Researcher: The surface this binder covers on KmtR, a helix-turn-helix transcriptional regulator from Actinomycetes, is mostly helical, with arginine-rich strands and a loop alongside.

The target sequence is MSTPYEGRIPATPERLAAAAGTFDLLSVPGRLHLVWLLAGGESDVTTLSERTGASIPATSQQLAKLRAAGVVSSRREGRRQLYRVDDPHIVTLVQAMFEHIAADGTIALDPDERRPPRRPRFQSAG

The starting 64-residue minibinder is PKLSYDEYIRIFKRYGRRYGLRDEYAETFAEDYLSAFGDDDDDDEDALEEYQEFLEEVKREDRR

The predicted pose of the binder on its target:
């Protein structure tokens, strides 16, 4: 029985180029934000525009880039176009980054201090 | 005036090509604008106007 890290996947030139391309795509905060919103569920351009504060044309431009890169796909529902993230590994990558970064943007080394679970639930005990 | 789905796609692609935009990007814009503007007859003209303004903005930035 081995852990995934013990059988390290070869860093072929093709893997390096594809991974670097993905990081480059996500290095734009607006595209990163869209990916994260879509990780929470399918959405259309209007909802994404409202949640990000970007215009519909600007949002559509970023969605087109994400779709061309294969990070998101869409499906038609009547006249609506609903976007989704196809690759759950992208969601896992972004989540891992966010779990390392506090809400104010500082990097926390103590997991308990920056524990931003999938959605902290502040249930009142009483 | 209403445009059918196929007419919308064709028009967005044709306009986009005049500005060097790839067909797949133009298709995404058409699909998103249809999604955003619904079935109201006036929405088709608004969507085309916004698209043209966007294309002019992209072209303007390329002139440098």
């Amino acid at each position: 029985m081995s852990t995934p890290y013990e059988g390290r996947i070869p860093a072929t030139p093709e893997r390096l180029a594809a991974a670097a391309g993905t990081f480059d795509l996500l290095s734009v905060p607006g595209r990163l934000h869209l990916v994260w919103l879509l990780a929470g569920g399918e959405s259309d351009v209007t909802t994404l525009s409202e949640r990000t504060g970007a215009s519909i044309p600007a949002t559509s431009q970023q969605l087109a880039k994400l779709r061309a890169a294969g990070v998101v796909s869409s499906r038609r529902e009547g006249r609506r176009q609903l976007y989704r993230v196809d690759d759950p590994h992208i969601v896992t990558l972004v989540q891992a980054m966010f779990e390392h970064i506090a809400a104010d943007g500082t990097i926390a080394l103590d997991p308990d201090e920056r524990r931003p679970p999938r959605r902290p639930r502040f249930q009142s005990a009483g | 005036p209403k445009l059918s789905y196929d007419e919308y796609i064709r028009i967005f692609k044709r306009y986009g090509r005049r500005y060097g935009l790839r067909d797949e990007y133009a298709e995404t814009f058409a699909e998103d604008y249809l999604s955003a503007f619904g079935d109201d007859d006036d929405d088709d003209e608004d969507a085309l106007e916004e698209y043209q303004e966007f294309l002019e903005e992209v072209k303007r930035e390329d002139r440098r």

Modeller: The binder lays its second helix across that surface, flanked by contacts from the other two. Every structure and outcome here is computed, not measured.

Researcher: Say we put phenylalanine in place of Asp32, in the binder's second helix. Gain, loss or no real change?

Modeller: A large predicted loss. Asp32 rests against target Val45 and hydrogen-bonds to target Ser60 and Tyr83. Phenylalanine's ring cannot supply those bonds, and no reliable binding mode emerges.

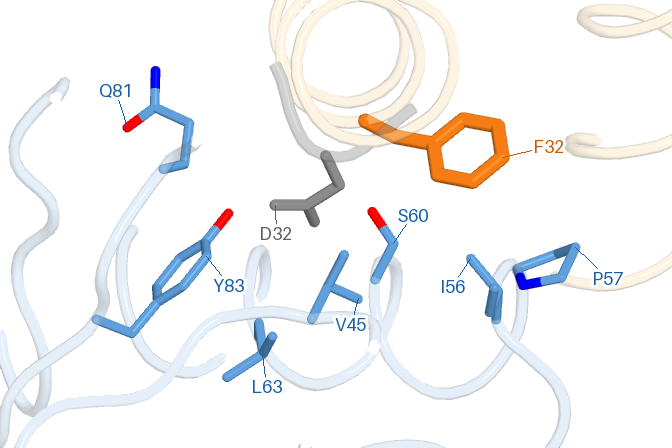
Phenylalanine (orange) in place of Asp32 (gray), with target residues including Val45, Ser60 and Tyr83 in blue. Each close-up shows one of several predicted models, with close polar atoms joined by dashes; the discussion ignores those that don't recur across predictions.

Researcher: Does glutamate in place of Asp32 make a better or worse binder?

Modeller: A far worse one, by prediction, with uncertain placement. The charge survives, so aspartate's shorter reach to the two hydroxyls probably matters.

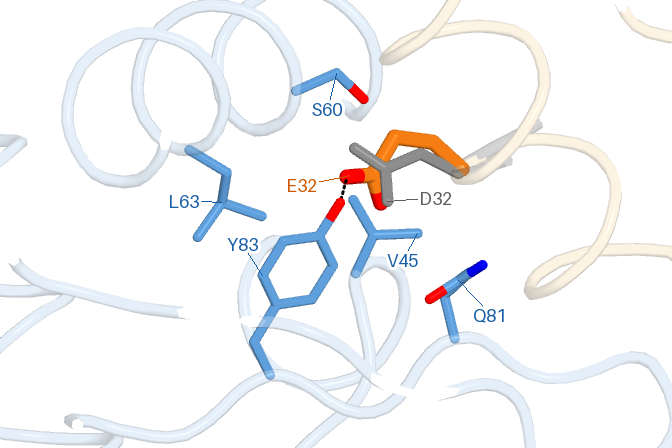
Glutamate in place of Asp32, near target Val45, Ser60 and Tyr83.

Researcher: Gain, loss or no change from glycine in place of Asp32?

Modeller: A large computed loss, without a dependable pose. Glycine removes the hydrogen-bonding side chain and may loosen the helix.

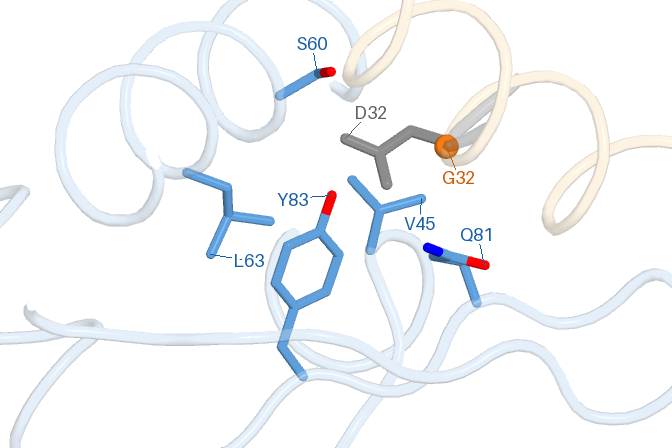
Glycine in place of Asp32, overlaid on the earlier pose beside target Ser60 and Tyr83.

Researcher: Rate glutamine in place of Asp32.

Modeller: Very harmful, the predictions say, and the docking is unresolved. Glutamine can hydrogen-bond, but presumably lacks the length and charge this site prefers.

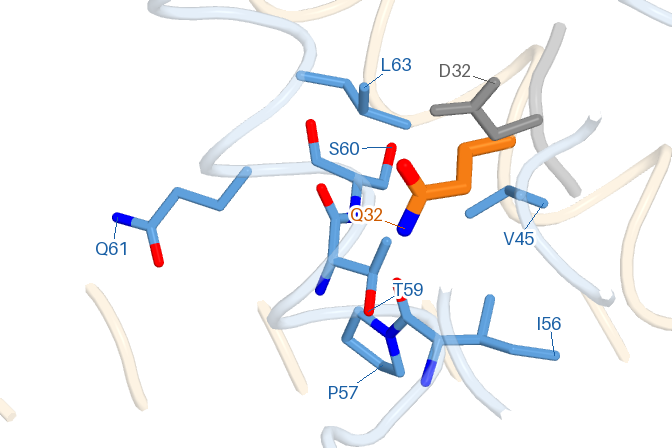
Glutamine in place of Asp32, overlaid on the earlier pose near target Val45 and Ser60.

Researcher: Say we put aspartate in place of Glu50, in the third helix. What follows?

Modeller: No real predicted change. Glu50 grazes target Pro57 and aspartate sits more firmly against it, while binder Phe54 loses that proline. These and other shifts may cancel out. The starting design remains the incumbent, our best so far.

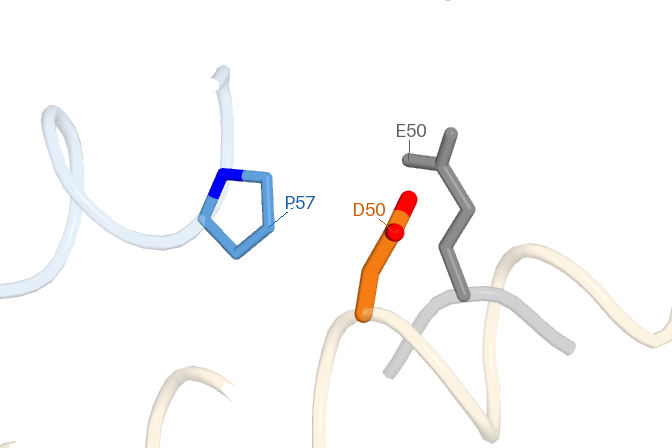
Aspartate in place of Glu50, beside target Pro57.

Researcher: Is the binder better or worse with glutamate in place of Tyr5, in the first helix?

Modeller: Better, as modelled, and this becomes the incumbent. Tyrosine leans on target Arg76, whereas glutamate forms a salt bridge with it, a plausible source of the gain. Binder Phe37 also reaches target Ile56, and binder Glu53 meets target Ser55 and Pro57, though hydrogen bonds elsewhere lapse.

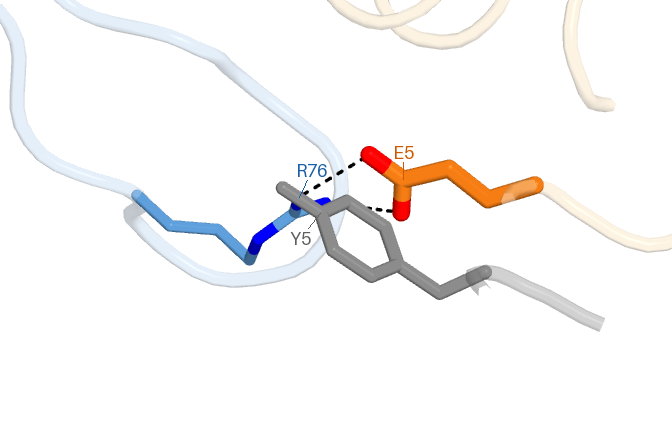
Glutamate in place of Tyr5, beside target Arg76.

Researcher: Gain, loss or no change from glutamine in place of Phe54, in the third helix?

Modeller: A predicted loss. The ring covers target Pro57, Ser60 and Gln61, but glutamine retains only Pro57, and binder Glu50 and Glu53 lose contacts too. A broad nonpolar face seems to suit this patch better than a flexible amide.

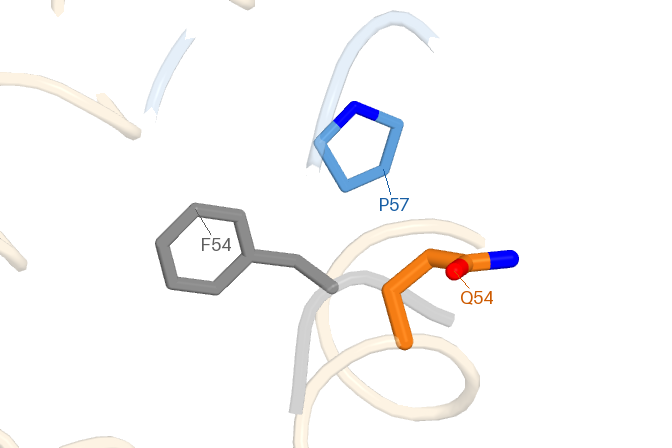
Glutamine in place of Phe54 near target Pro57, with the old binder overlaid on the new pose.

Researcher: Rate tyrosine in place of Ser35, in the second helix.

Modeller: Harmful, by prediction. Serine touches target Arg80 and hydrogen-bonds to the backbone of target Gln81. Tyrosine spreads further and bonds to target Asp44, but gives up the backbone bond, and some third-helix contacts go. The wider coverage apparently fails to compensate.

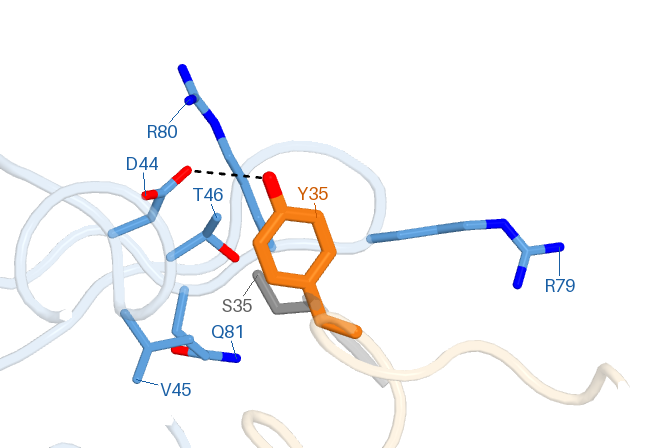
Tyrosine in place of Ser35, among target Asp44, Arg80 and Gln81.

Researcher: Say we put threonine in place of Ser35. Gain, loss or neither?

Modeller: A computed gain, carried into the incumbent. Threonine keeps the bond to target Gln81 and the contact with Arg80, while adding target Asp44 and Val45. Its extra methyl probably fills space without displacing the hydroxyl.

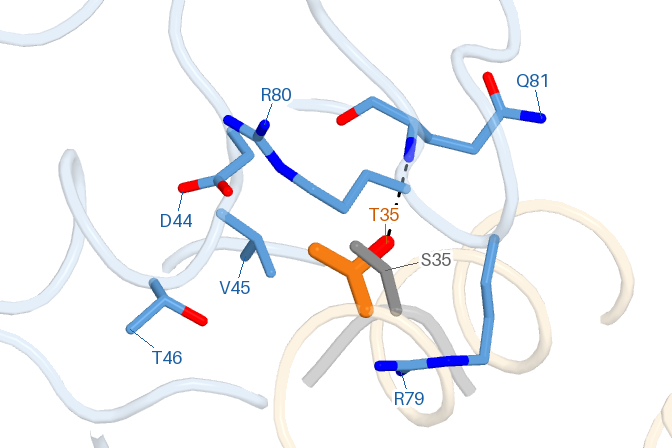
Threonine in place of Ser35, among target Asp44, Val45, Arg80 and Gln81.

Researcher: Does aspartate in place of Glu57, in the third helix, make a better or worse binder?

Modeller: A worse one, as modelled. Glutamate lies against target Ala58 and Gln61, which aspartate hardly reaches. Binder Arg64 also loses its links to target Asp24 and Ser27, and a new salt bridge to target Lys65 seems insufficient to repay that.

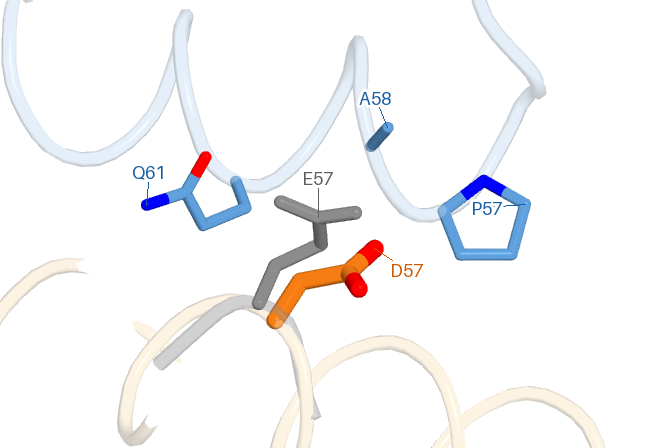
Aspartate in place of Glu57, near target Pro57, Ala58 and Gln61.

Researcher: Gain, loss or no change from asparagine in place of Asp39, in the loop after the second helix?

Modeller: Essentially no predicted change, so the incumbent stays. A salt bridge with target Arg79 becomes a hydrogen bond, suggesting the charge is dispensable.

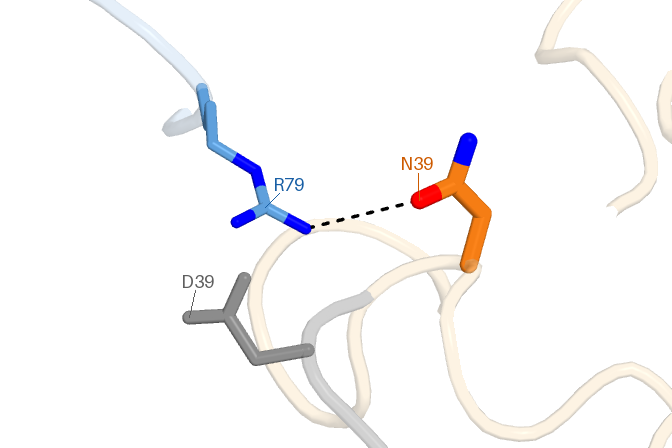
Asparagine in place of Asp39 near target Arg79, with the old binder overlaid on the new pose.

Researcher: Rate tyrosine in place of Asp32.

Modeller: Very harmful in the predictions, with no trustworthy placement. A hydroxyl on a bulky ring probably cannot reproduce aspartate's bonds to target Ser60 and Tyr83.

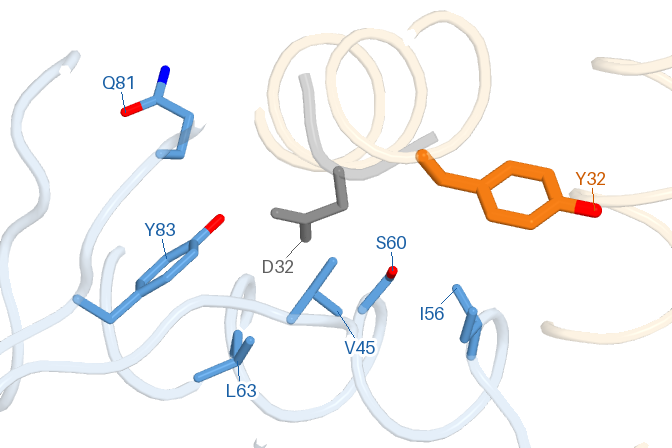
Tyrosine in place of Asp32, near target Val45, Ser60 and Tyr83.

Researcher: Say we put tyrosine in place of Asp39. How does binding respond?

Modeller: No real change is expected, and the incumbent stands. Tyrosine only brushes target Arg79, so the salt bridge it replaces appears to contribute little.

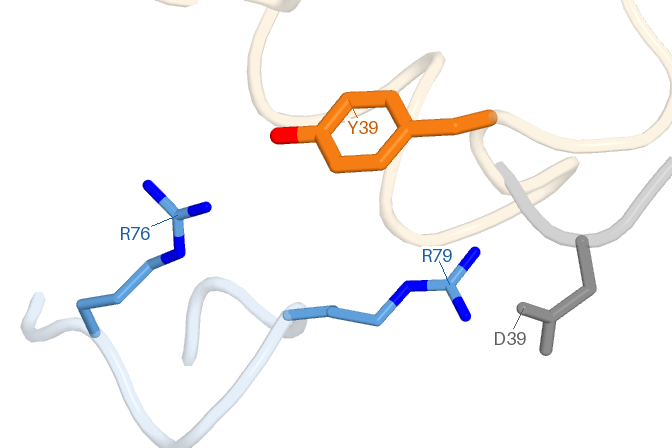
Tyrosine in place of Asp39 near target Arg76 and Arg79, with the old binder overlaid on the new pose.

Researcher: Better or worse with isoleucine in place of Leu34, in the second helix?

Modeller: Better, by prediction, and the substitution is kept. Both side chains merely skim target Arg79, so the contacts do not explain the gain.

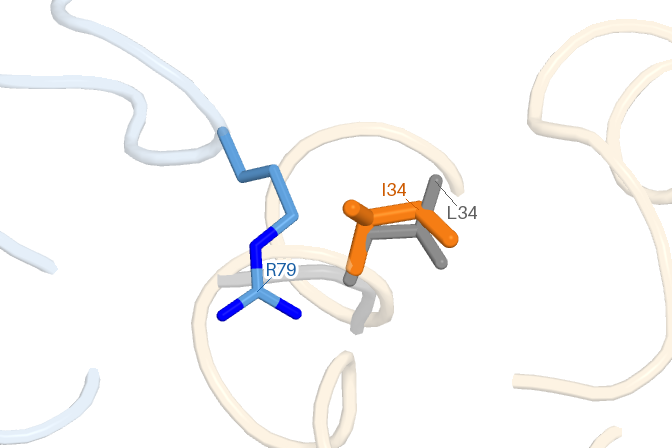
Isoleucine in place of Leu34, near target Arg79.

Researcher: Gain, loss or no change from alanine in place of Glu49, in the third helix?

Modeller: A computed loss. Neither residue has a lasting contact with the target, so the interface offers no explanation.

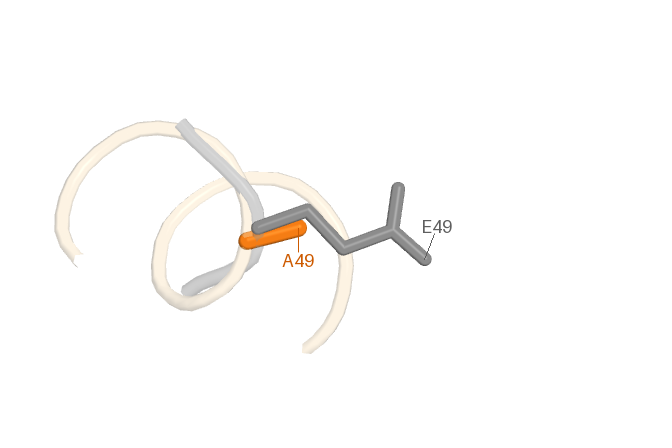
Alanine in place of Glu49, with no target residue close enough to draw.

Researcher: Rate aspartate in place of Glu24, in the second helix.

Modeller: Beneficial, as modelled, giving a new incumbent. Glutamate has no stable target partner, and aspartate just grazes target Ala68. The benefit may be indirect: binder Asp6 gains a salt bridge with target Arg76, and binder Glu5 and Tyr25 reach target Arg79 and Lys65 respectively, although some contacts around target Pro57 fade.

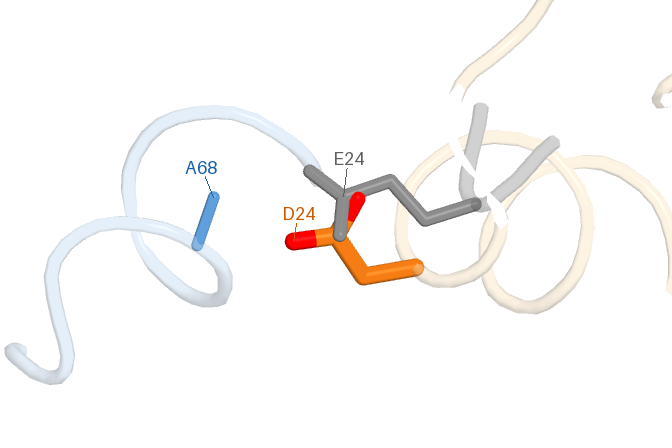
Aspartate in place of Glu24, near target Ala68.

Researcher: Say we put leucine in place of the binder's Asp24. Gain, loss or no real change?

Modeller: A large predicted loss. Leucine settles against target Arg67 and Ala68, but binder Tyr25 loses that alanine, and the new contacts of binder Glu5 and Asp6 disappear. The larger, nonpolar side chain may shift how the binder sits.

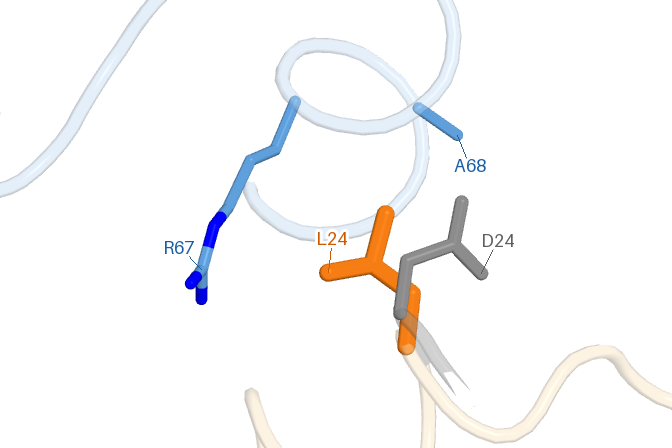
Leucine in place of binder Asp24, beside target Arg67 and Ala68.

Researcher: Does valine in place of Asp32 make a better or worse binder?

Modeller: Far worse, by prediction, with no convincing bound arrangement. Valine is compact but offers the hydroxyls of target Ser60 and Tyr83 no partner, so small size alone seems inadequate.

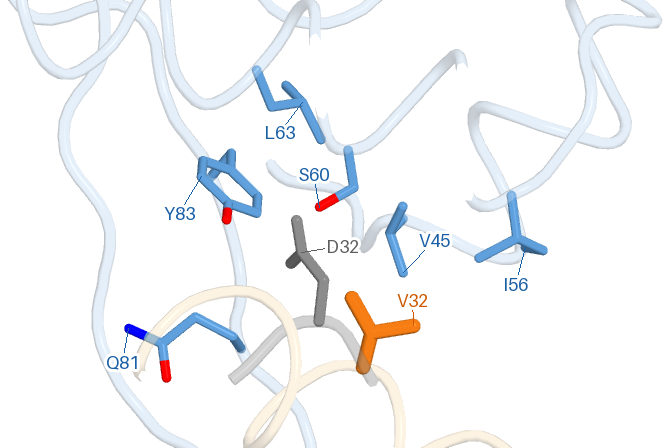
Valine in place of Asp32, overlaid on the earlier pose near target Val45, Ser60 and Tyr83.

Researcher: Gain, loss or no change from isoleucine in place of Ala36, in the second helix?

Modeller: A large computed loss. Either residue touches target Ile56, but binder Phe37 loses its own contact there in this trial. The branched side chain may crowd a spot where a methyl fits.

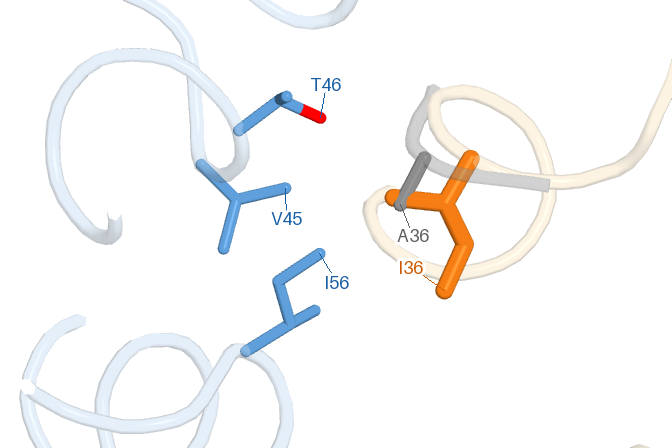
Isoleucine in place of Ala36, near target Val45, Thr46 and Ile56.

Researcher: Which design is best overall?

Modeller: The one carrying Glu5, Asp24, Ile34 and Thr35, predicted to bind far better than the start. Its sequence is PKLSEDEYIRIFKRYGRRYGLRDDYAETFAEDYITAFGDDDDDDEDALEEYQEFLEEVKREDRR

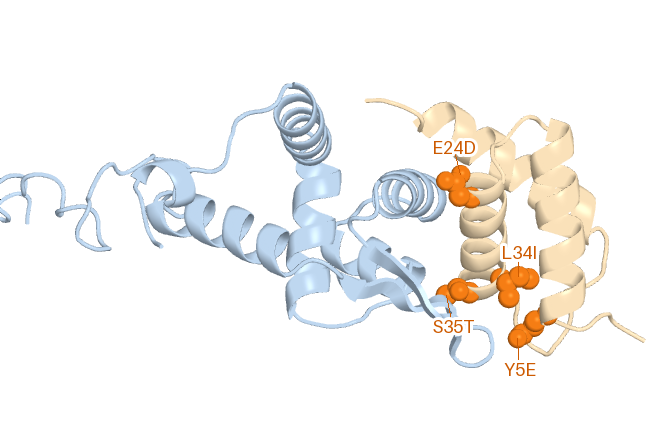
The final complex, with the target pale blue, the binder pale orange and the substituted side chains as orange spheres.

Researcher: What does this target want from a binder?

Modeller: The predictions favor a second helix anchored by Asp32, bonded to target Ser60 and Tyr83; every replacement tried there fares far worse. Nearby they favor a small hydroxyl-bearing residue at binder position 35, preferably threonine, and a compact Ala36 against target Ile56. On the third helix, they prefer Phe54's ring and Glu57's reach around target Pro57.

Acidic side chains suit the target's arginines: binder Glu5 and Asp6 lie by target Arg79 and Arg76, and binder Glu27 and Glu31, untested by substitution, pair with target Arg67. Binder position 39 tolerates losing its charge, while binder Asp24, Ile34 and Glu49 are favored with little or no direct contact. The predictions argue against bulky replacements at binder positions 24, 35 and 36, even where the new side chain touches more of the target.